The binder covers a largely helical surface of a DUF4296 domain-containing protein from Flavobacteriales, where aromatic and aliphatic side chains lie among charged ones. All structures and binding outcomes here are computed rather than measured.

Target: MKIYLLILACLLFSCSNSEKKIPKNILPQTTFETVLKEIHLEEASFELNKIQDIENAKIKLSNTYFDIYKKNKISKKNFIENIDYYSKDPEKLEEMYTNILEQLTKEKSKLDQR

Starting antibody Fv: VH: QVQLQESGPGLVKPSETLSLTCTVSGFSLDFPFVHWVRQAPGKGLEWLGVIIGPLISRYNTPFTSRLTISVDTSKNQFSLKLSSVTAADTAVYYCARTELLVLGHWGQGTLVTVSS VL: EIVLTQSPDFQSVTPKEKVTITCRASQSVGNTLHWYQQKPDQSPKLLIKHRSTLESGIPSRFSGSGSGTDFTLTINSLEAEDAATYYCQQGREFTYTFGQGTKLEIK

Computed backbone of the complex, before any changes:
């Protein structure tokens, strides 16, 4: 009897491989969290820069988006595909933003420590 | 600060479609994440829905059959269409942008009256 | 759907008093509970985000606390300018709801 239970547990554990395959055009979650964080930081920077020159601030923000996409080997279109993918699971999207907020809090704490 | 501006007709007849536009001043939102919220006179805030990128919208349950939220990315404009309106749809309508899970940026609101 | 119930609906208060407004969620919202202030004929203004974090520019007399289903907004020493309607809001799974509001008036 004991060996049957062990074999059954192994089969159930093996059969529980419920990993979702990530489509080819979708970044891993942690990578996409970094992309979102960088975008939010640059949009916050835009809000500060537009006080001086809104036209120049718009150009800078556009260039910064392009650099973020290039660094992560994605296009604007692919960025939108990632949003659409992750937002279909609202709990997942919420978790990602919670992780982003934690990262930003850590970064702010390090700057305040200087 | 990002600024949002609602615009549309102040008066709509019952059974017609209410149509509003939210224009985002400042640069394009590569992450279009805009909400619509309304407030009937003397009443509380009521969340209507959100657009998350051009393909994904979420609506408050009572509105799923009547509400469409969309974006025109070439104009930085977000649209709300609410069909088959009644006097109960008379409200100030706000657009708002999410900033890290919170509605940190709100438009000024536009009053829409549904009346014969 | 997550329902938020605020208490009280209305309160008439004297300046310098401590005011407490509660918000109860029908199910857990974790820390995704936010507080807004709305003065007559104005848009809502974010006061407190993620349960207890003050938004930039908000006076320190405002504070938030709680977790899960029970949340509190506190004004430690009420000022006349704090006369407004206050709303709690949750955004779990990006399906937002607001509490019914709490109106504070100054006596």
């Amino acid at each position: 009897m004991k060996i049957y239970l062990l074999i059954l547990a192994c089969l159930l554990f093996s059969c529980s491989n419920s990993e979702k395959k990530i489509p080819k055009n979708i970044l891993p979650q942690t990578t996409f969290e970094t992309v979102l964080k960088e975008i939010h930081l640059e949009e916050a920077s835009f809000e500060l820069n537009k006080i001086q020159d809104i036209e120049n601030a718009k150009i800078k923000l556009s260039n910064t988006y392009f650099d973020i996409y290039k660094k992560n080997k994605i296009s604007k279109k692919n960025f939108i595909e990632n949003i659409d993918y992750y937002s279909k699971d609202p709990e997942k999207l919420e978790e990602m933003y919670t992780n982003i907020l934690e990262q930003l809090t850590k970064e702010k704490s390090k700057l305040d420590q200087r | 600060q990002v600024q949002l501006q609602e615009s549309g007709p102040g008066l709509v007849k019952p059974s017609e479609t209410l149509s509003l536009t939210c224009t985002v001043s400042g640069f394009s939102l590569d992450f279009p994440f805009v909400h619509w919220v309304r407030q009937a006179p003397g009443k509380g805030l009521e969340w209507l829905g959100v657009i998350i990128g051009p393909l994904i919208s979420r609506y408050n349950t009572p509105f799923t059959s009547r509400l469409t939220i969309s974006v025109d990315t070439s104009k930085n404009q977000f649209s709300l269409k609410l069909s088959s309106v009644t006097a109960a749809d008379t409200a100030v309508y706000y657009c708002a942008r999410t900033e890290l899970l919170v509605l940190g940026h709100w438009g000024q609101g536009t009053l829409v009256t549904v009346s014969s | 759907e997550i329902v938020l119930t605020q208490s009280p609906d209305f309160q008439s208060v004297t300046p310098k008093e401590k005011v407490t407004i509660t918000c109860r969620a029908s199910q857990s919202v974790g820390n995704t509970l936010h507080w807004y202030q709305q003065k007559p004929d104005q848009s809502p203004k974010l006061l407190i985000k993620h349960r207890s974090t003050l938004e930039s520019g908000i006076p320190s007399r405002f504070s938030g606390s709680g977790s899960g289903t029970d949340f509190t907004l506190t004004i430690n020493s009420l000022e006349a300018e704090d006369a407004a309607t206050y709303y709690c809001q949750q955004g779990r799974e990006f399906t937002y709801t607001f509490g019914q509001g709490t109106k504070l008036e100054i006596k």

Numbering runs sequentially along each chain. Binder residues are marked VH or VL, and each mutant is built on the parent, the best design so far.

## Mutant 1

The mutations are I to L at VH position 52 and F to Y at VL position 94. Both original residues touch target L93, and the phenylalanine also meets E94 and Y97. Modeling suggests a large loss of affinity. No reliable structure emerges to show which mutation is responsible.

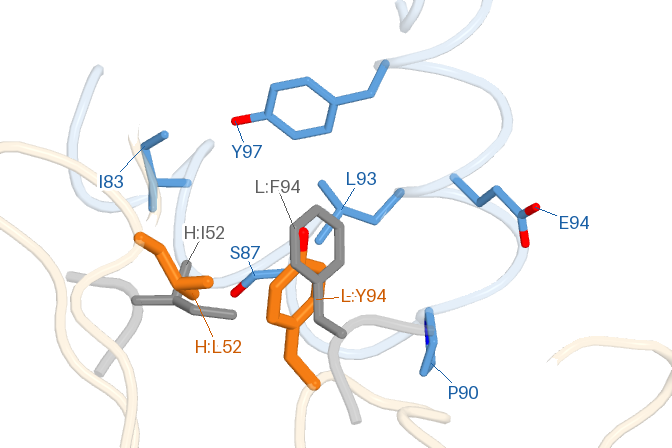
VH I52 to L and VL F94 to Y near target L93, E94 and Y97, with old side chains gray, new ones orange and target residues blue. Throughout, dashed lines are the polar contacts of just the one model drawn; only those that persist from model to model count as bonds in the text.

## Mutant 2

VH takes F to Y at position 27 and R to S at position 58. The phenylalanine lies against target F46, K58, L61, S62 and Y65, the arginine against P90. The predicted verdict is a heavy loss, with the new contacts unresolved.

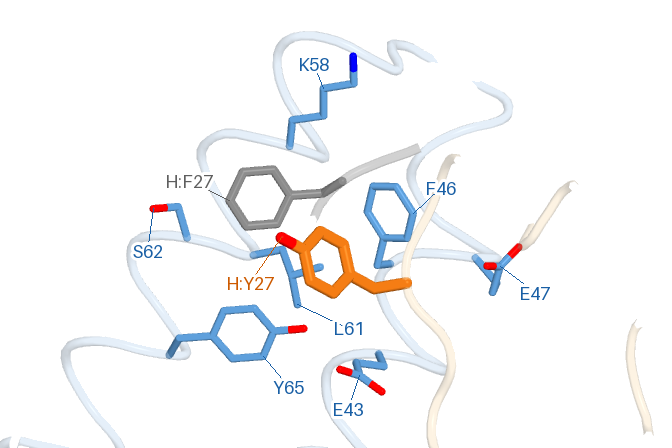
VH F27 to Y, overlaid on the parent's pose, near target F46, L61 and Y65.

## Mutant 3

VH takes I to L at position 52 and L to G at position 101, which touch target L93 and Y97 respectively. Predicted affinity decreases. Glycine may leave Y97 less covered and loosen the loop, but the structure is too uncertain to tell.

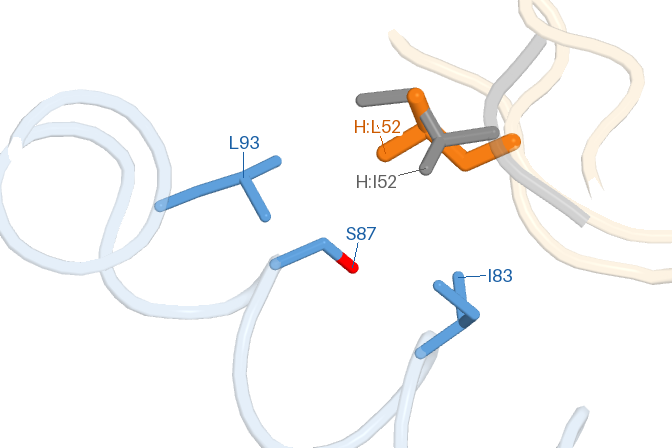
VH I52 to L, overlaid on the parent's pose, near target I83, S87 and L93.

## Mutant 4

R to I at VH position 58 accompanies E to S at VL position 93. Both old residues touch target P90; the glutamate also sits against E91 and makes a backbone hydrogen bond with E94. This binder is predicted to fall far short of the parent, and no dependable geometry explains why.

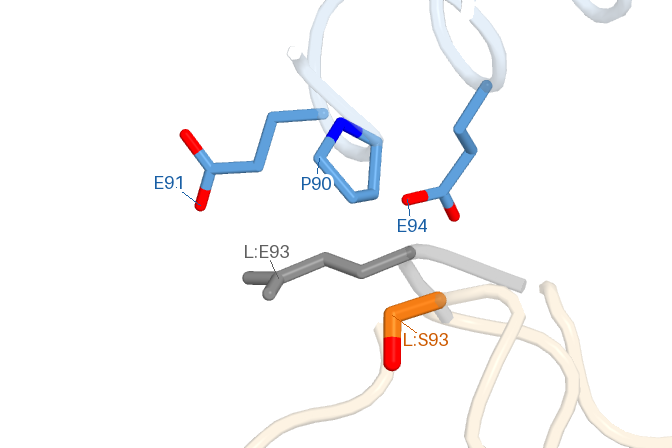
VL E93 to S, overlaid on the parent's pose, near target P90, E91 and E94.

## Mutant 5

VH takes F to Y at position 31 and R to Y at position 58. The phenylalanine nestles among target H40, F79, I83 and Y97, while the arginine meets P90. The expected effect is reduced binding. Either tyrosine might fit poorly, though their placement is uncertain.

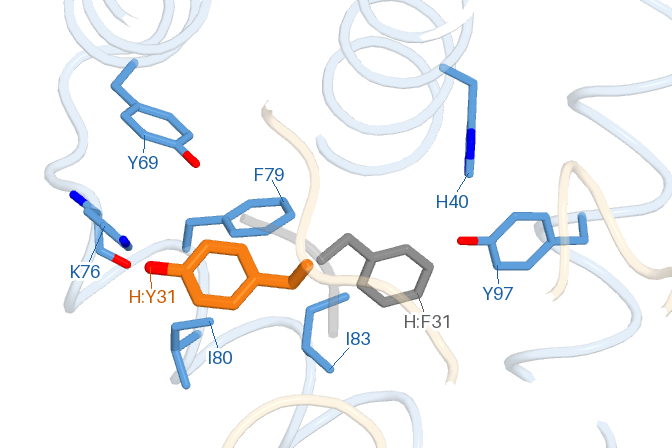
VH F31 to Y, overlaid on the parent's pose, near target H40, F79, I83 and Y97.

## Mutant 6

VH takes F to T at position 27 and R to D at position 58, replacing the ring beside target F46 and Y65 and the arginine at P90. Modeling suggests much weaker binding, without a trustworthy structure. Lost aromatic surface or added negative charge could be responsible.

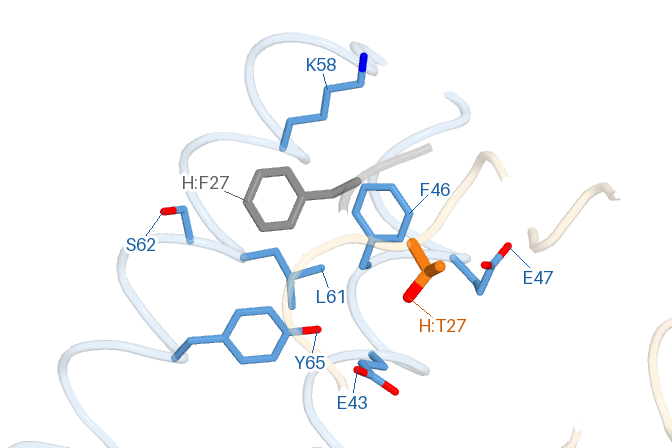
VH F27 to T, overlaid on the parent's pose, near target F46, L61 and Y65.

## Mutant 7

VH takes F to N at position 31 and I to H at position 56. The ring contacts target H40, F79, I83 and Y97, and the isoleucine touches S87. The computed verdict is a gain, and both mutations carry forward.

VH N31 stays against target F79 and I83 and hydrogen-bonds to Y97. VH H56 hydrogen-bonds to the side chain and backbone of target D84 and touches S87 and K88. VH S28 gains backbone hydrogen bonds with target E43 and Y65, while VH F27 leaves target F46, K58 and L61. The new polar contacts plausibly outweigh the lost packing.

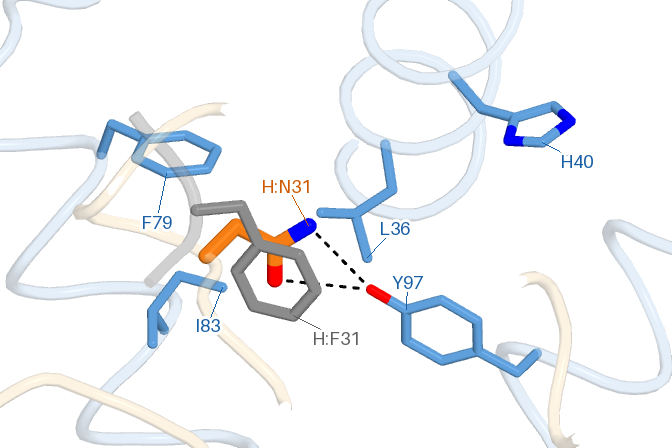
VH F31 to N near target H40, F79, I83 and Y97.

## Mutant 8

VH takes F to I at position 33 and H to Y at position 105. The phenylalanine rests on target L93 and Y97, whereas the histidine only grazes E47. Predicted affinity drops sharply. Losing the ring is a plausible cause, but no reliable structure confirms it.

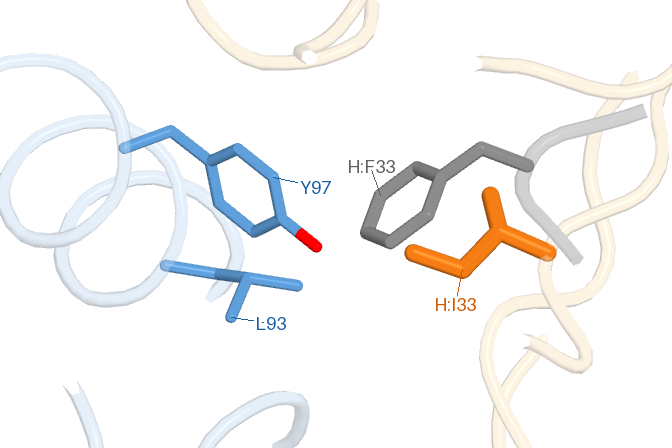
VH F33 to I near target L93 and Y97.

## Mutant 9

VL takes R to Y at position 92 and E to H at position 93. The arginine forms a salt bridge with target E94, and the glutamate contacts P90, E91 and E94. The modeled binder greatly underperforms the parent. Its placement is unclear, though tyrosine cannot keep the salt bridge, which may contribute.

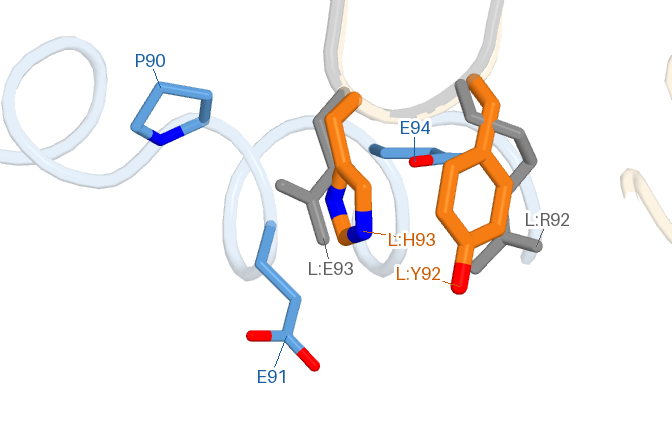
VL R92 to Y and E93 to H, overlaid on the parent's pose, near target P90, E91 and E94.

## Mutant 10

H to K at VH position 56 accompanies E to S at VL position 93. The histidine hydrogen-bonds to target D84, and the glutamate lies against P90 and E91. Binding is predicted to improve, making this the parent.

VH K56 touches only target S87. VL S93 keeps the contact with target P90 and the backbone bond with E94, without placing a negative charge beside E91. Relieved repulsion is the likely benefit. The same serine appears in mutant 4, which shifts suspicion there toward losing VH R58.

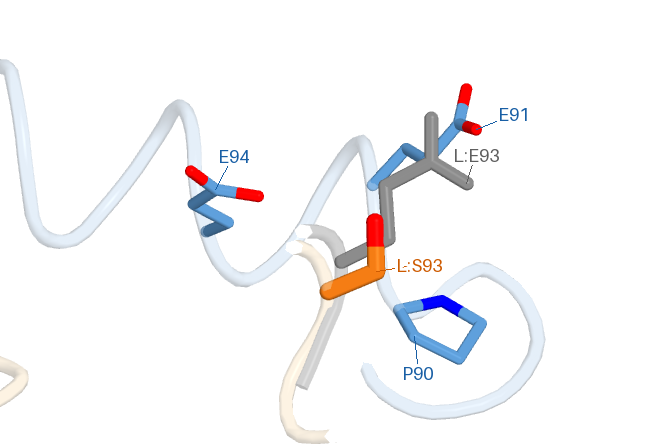
VL E93 to S near target P90, E91 and E94.

## Mutant 11

I to V at VH position 52 accompanies S to K at VL position 93. The isoleucine now only brushes target I83, S87 and L93, and the serine meets P90 and E94. Modeling suggests affinity is about unchanged, so the parent stays.

VH V52 touches target L93, and VL K93 keeps the serine's contacts while adding a salt bridge with target E91. That pair may barely repay the cost of displacing water.

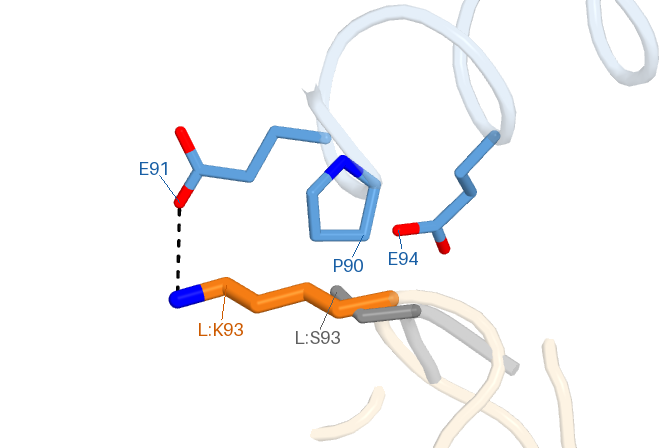
VL S93 to K near target P90, E91 and E94.

## Mutant 12

VH takes L to R at position 55 and K to H at position 56. The leucine has no persistent target contact in the parent, and the lysine touches target S87. The predicted verdict is a gain, and both mutations are kept.

VH R55 forms a salt bridge with target D84, while VH H56 regains its hydrogen bonds to that residue and its contact with target K88. VH P54 also picks up target I83. Engaging one aspartate from adjacent positions probably helps, although neither mutation is tested alone.

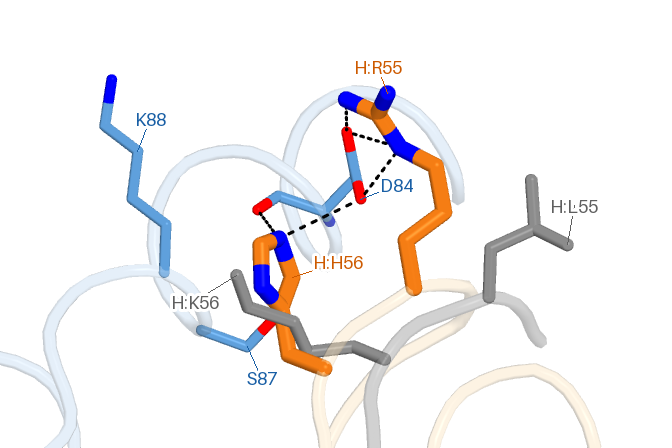
VH L55 to R and K56 to H near target D84, S87 and K88.

## Mutant 13

VH takes I to L at position 52 and E to Q at position 99. The isoleucine touches target S87, P90 and L93; the glutamate meets H40 near the like-charged E47. Predicted affinity is roughly maintained, and the parent stays.

VH L52 retains target P90 and L93, and VH Q99 retains target H40. Removing this charge brings no evident benefit. Leucine seems tolerable here, hinting that its partner mutations drive the losses in mutants 1 and 3, albeit on another parent.

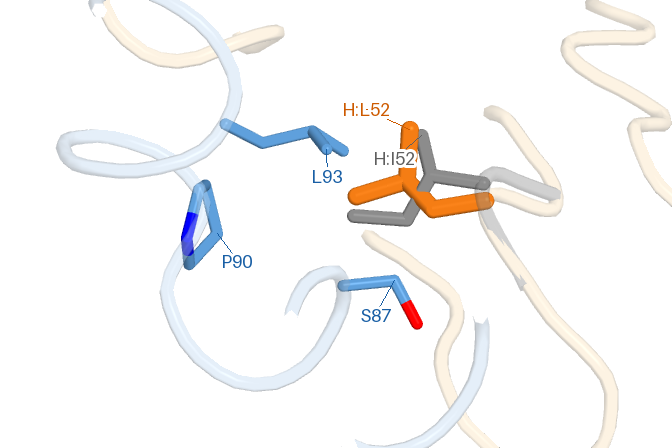
VH I52 to L near target S87, P90 and L93.

## Mutant 14

F to L at VH position 33 accompanies R to G at VL position 92. The ring covers target L93 and Y97, and the arginine pairs with E94. This binder is predicted to trail the parent by far.

VH L33 makes no lasting contact, VL G92 only skims target E94, and VL F94 loses target P90. Both the missing packing and the missing salt bridge probably matter.

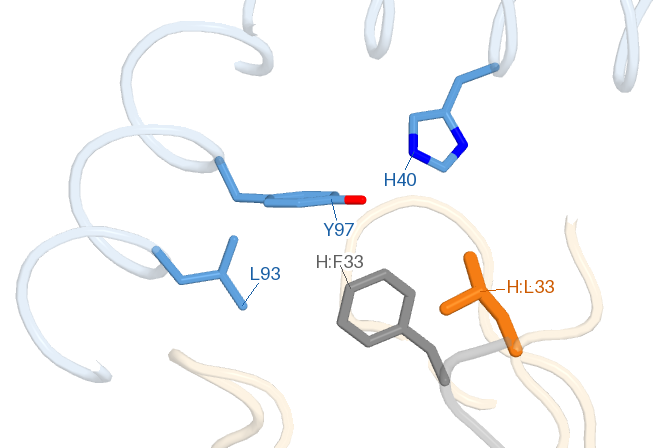
VH F33 to L near target H40, L93 and Y97.

## Mutant 15

VH takes F to Y at position 33 and L to Q at position 100. The phenylalanine touches target L93 and Y97, the leucine H40 and L104. The expected effect is greatly reduced binding.

VH Y33 keeps both contacts and hydrogen-bonds to target Y97, but VH Q100 trades the leucine's partners for target L101. Target I83 and P90 lose contact with VH P54 and VL F94 respectively. A polar amide may suit this leucine-rich patch poorly, though the added hydroxyl could also disturb the fit.

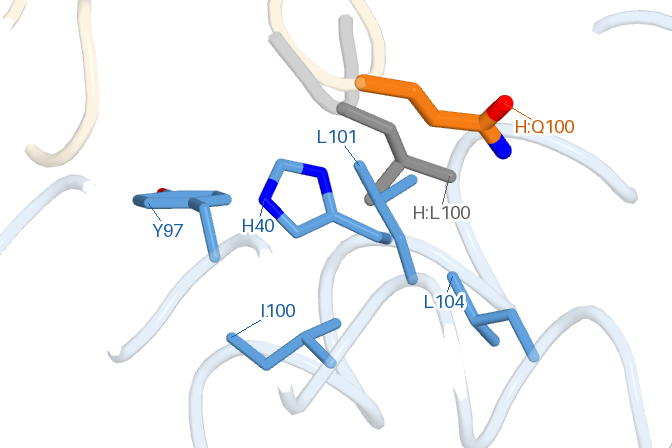
VH L100 to Q near target H40, L101 and L104.

## Mutant 16

N to L at VH position 31 accompanies F to W at VL position 94. The asparagine touches target F79 and I83 and bonds to Y97; the phenylalanine meets P90, L93 and E94. Modeling suggests similar affinity, and neither mutation is kept.

VH L31 gives up the hydrogen bond but adds target L36 and I39. VL W94 leaves target E94 and hydrogen-bonds to the backbone of P90. These exchanges may roughly cancel.

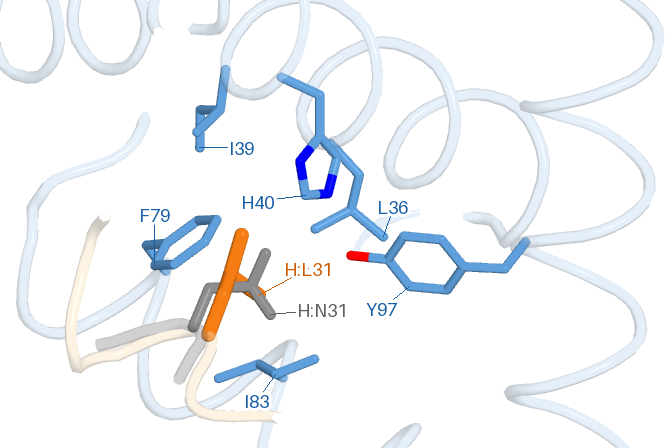
VH N31 to L near target L36, I39, F79 and I83.

## The design and its target

The best design is mutant 12, predicted to bind far better than the start. It carries F to N at position 31, L to R at position 55 and I to H at position 56 in VH, and E to S at position 93 in VL.

Final sequence: VH: QVQLQESGPGLVKPSETLSLTCTVSGFSLDNPFVHWVRQAPGKGLEWLGVIIGPRHSRYNTPFTSRLTISVDTSKNQFSLKLSSVTAADTAVYYCARTELLVLGHWGQGTLVTVSS VL: EIVLTQSPDFQSVTPKEKVTITCRASQSVGNTLHWYQQKPDQSPKLLIKHRSTLESGIPSRFSGSGSGTDFTLTINSLEAEDAATYYCQQGRSFTYTFGQGTKLEIK

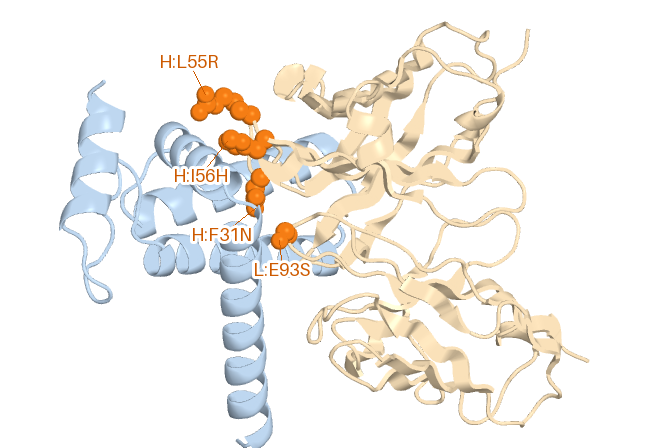
The final complex, with the target pale blue, the binder pale orange and side chains that differ from the start as orange spheres.

The predictions favor a hydrophobic center: VH F33 over target L93 and Y97, VH L100 and L101 reaching target L104 and Y97, and phenylalanine or perhaps tryptophan at VL 94. VH 52 appears to accept isoleucine, valine or leucine, and VH 31 asparagine or leucine.

Around that center, they favor partners for the target's acids: VH R55 and H56 for D84, VL R92 for E94, and the unvaried VH R97 for E43. Beside target E91, serine or lysine at VL 93 looks preferable to glutamate.

They disfavor mutants that replace VH F27, F33, R58, L100 or L101 or VL R92, or put tyrosine at VL 94. Because every mutation comes paired with another, these are cautions rather than isolated effects.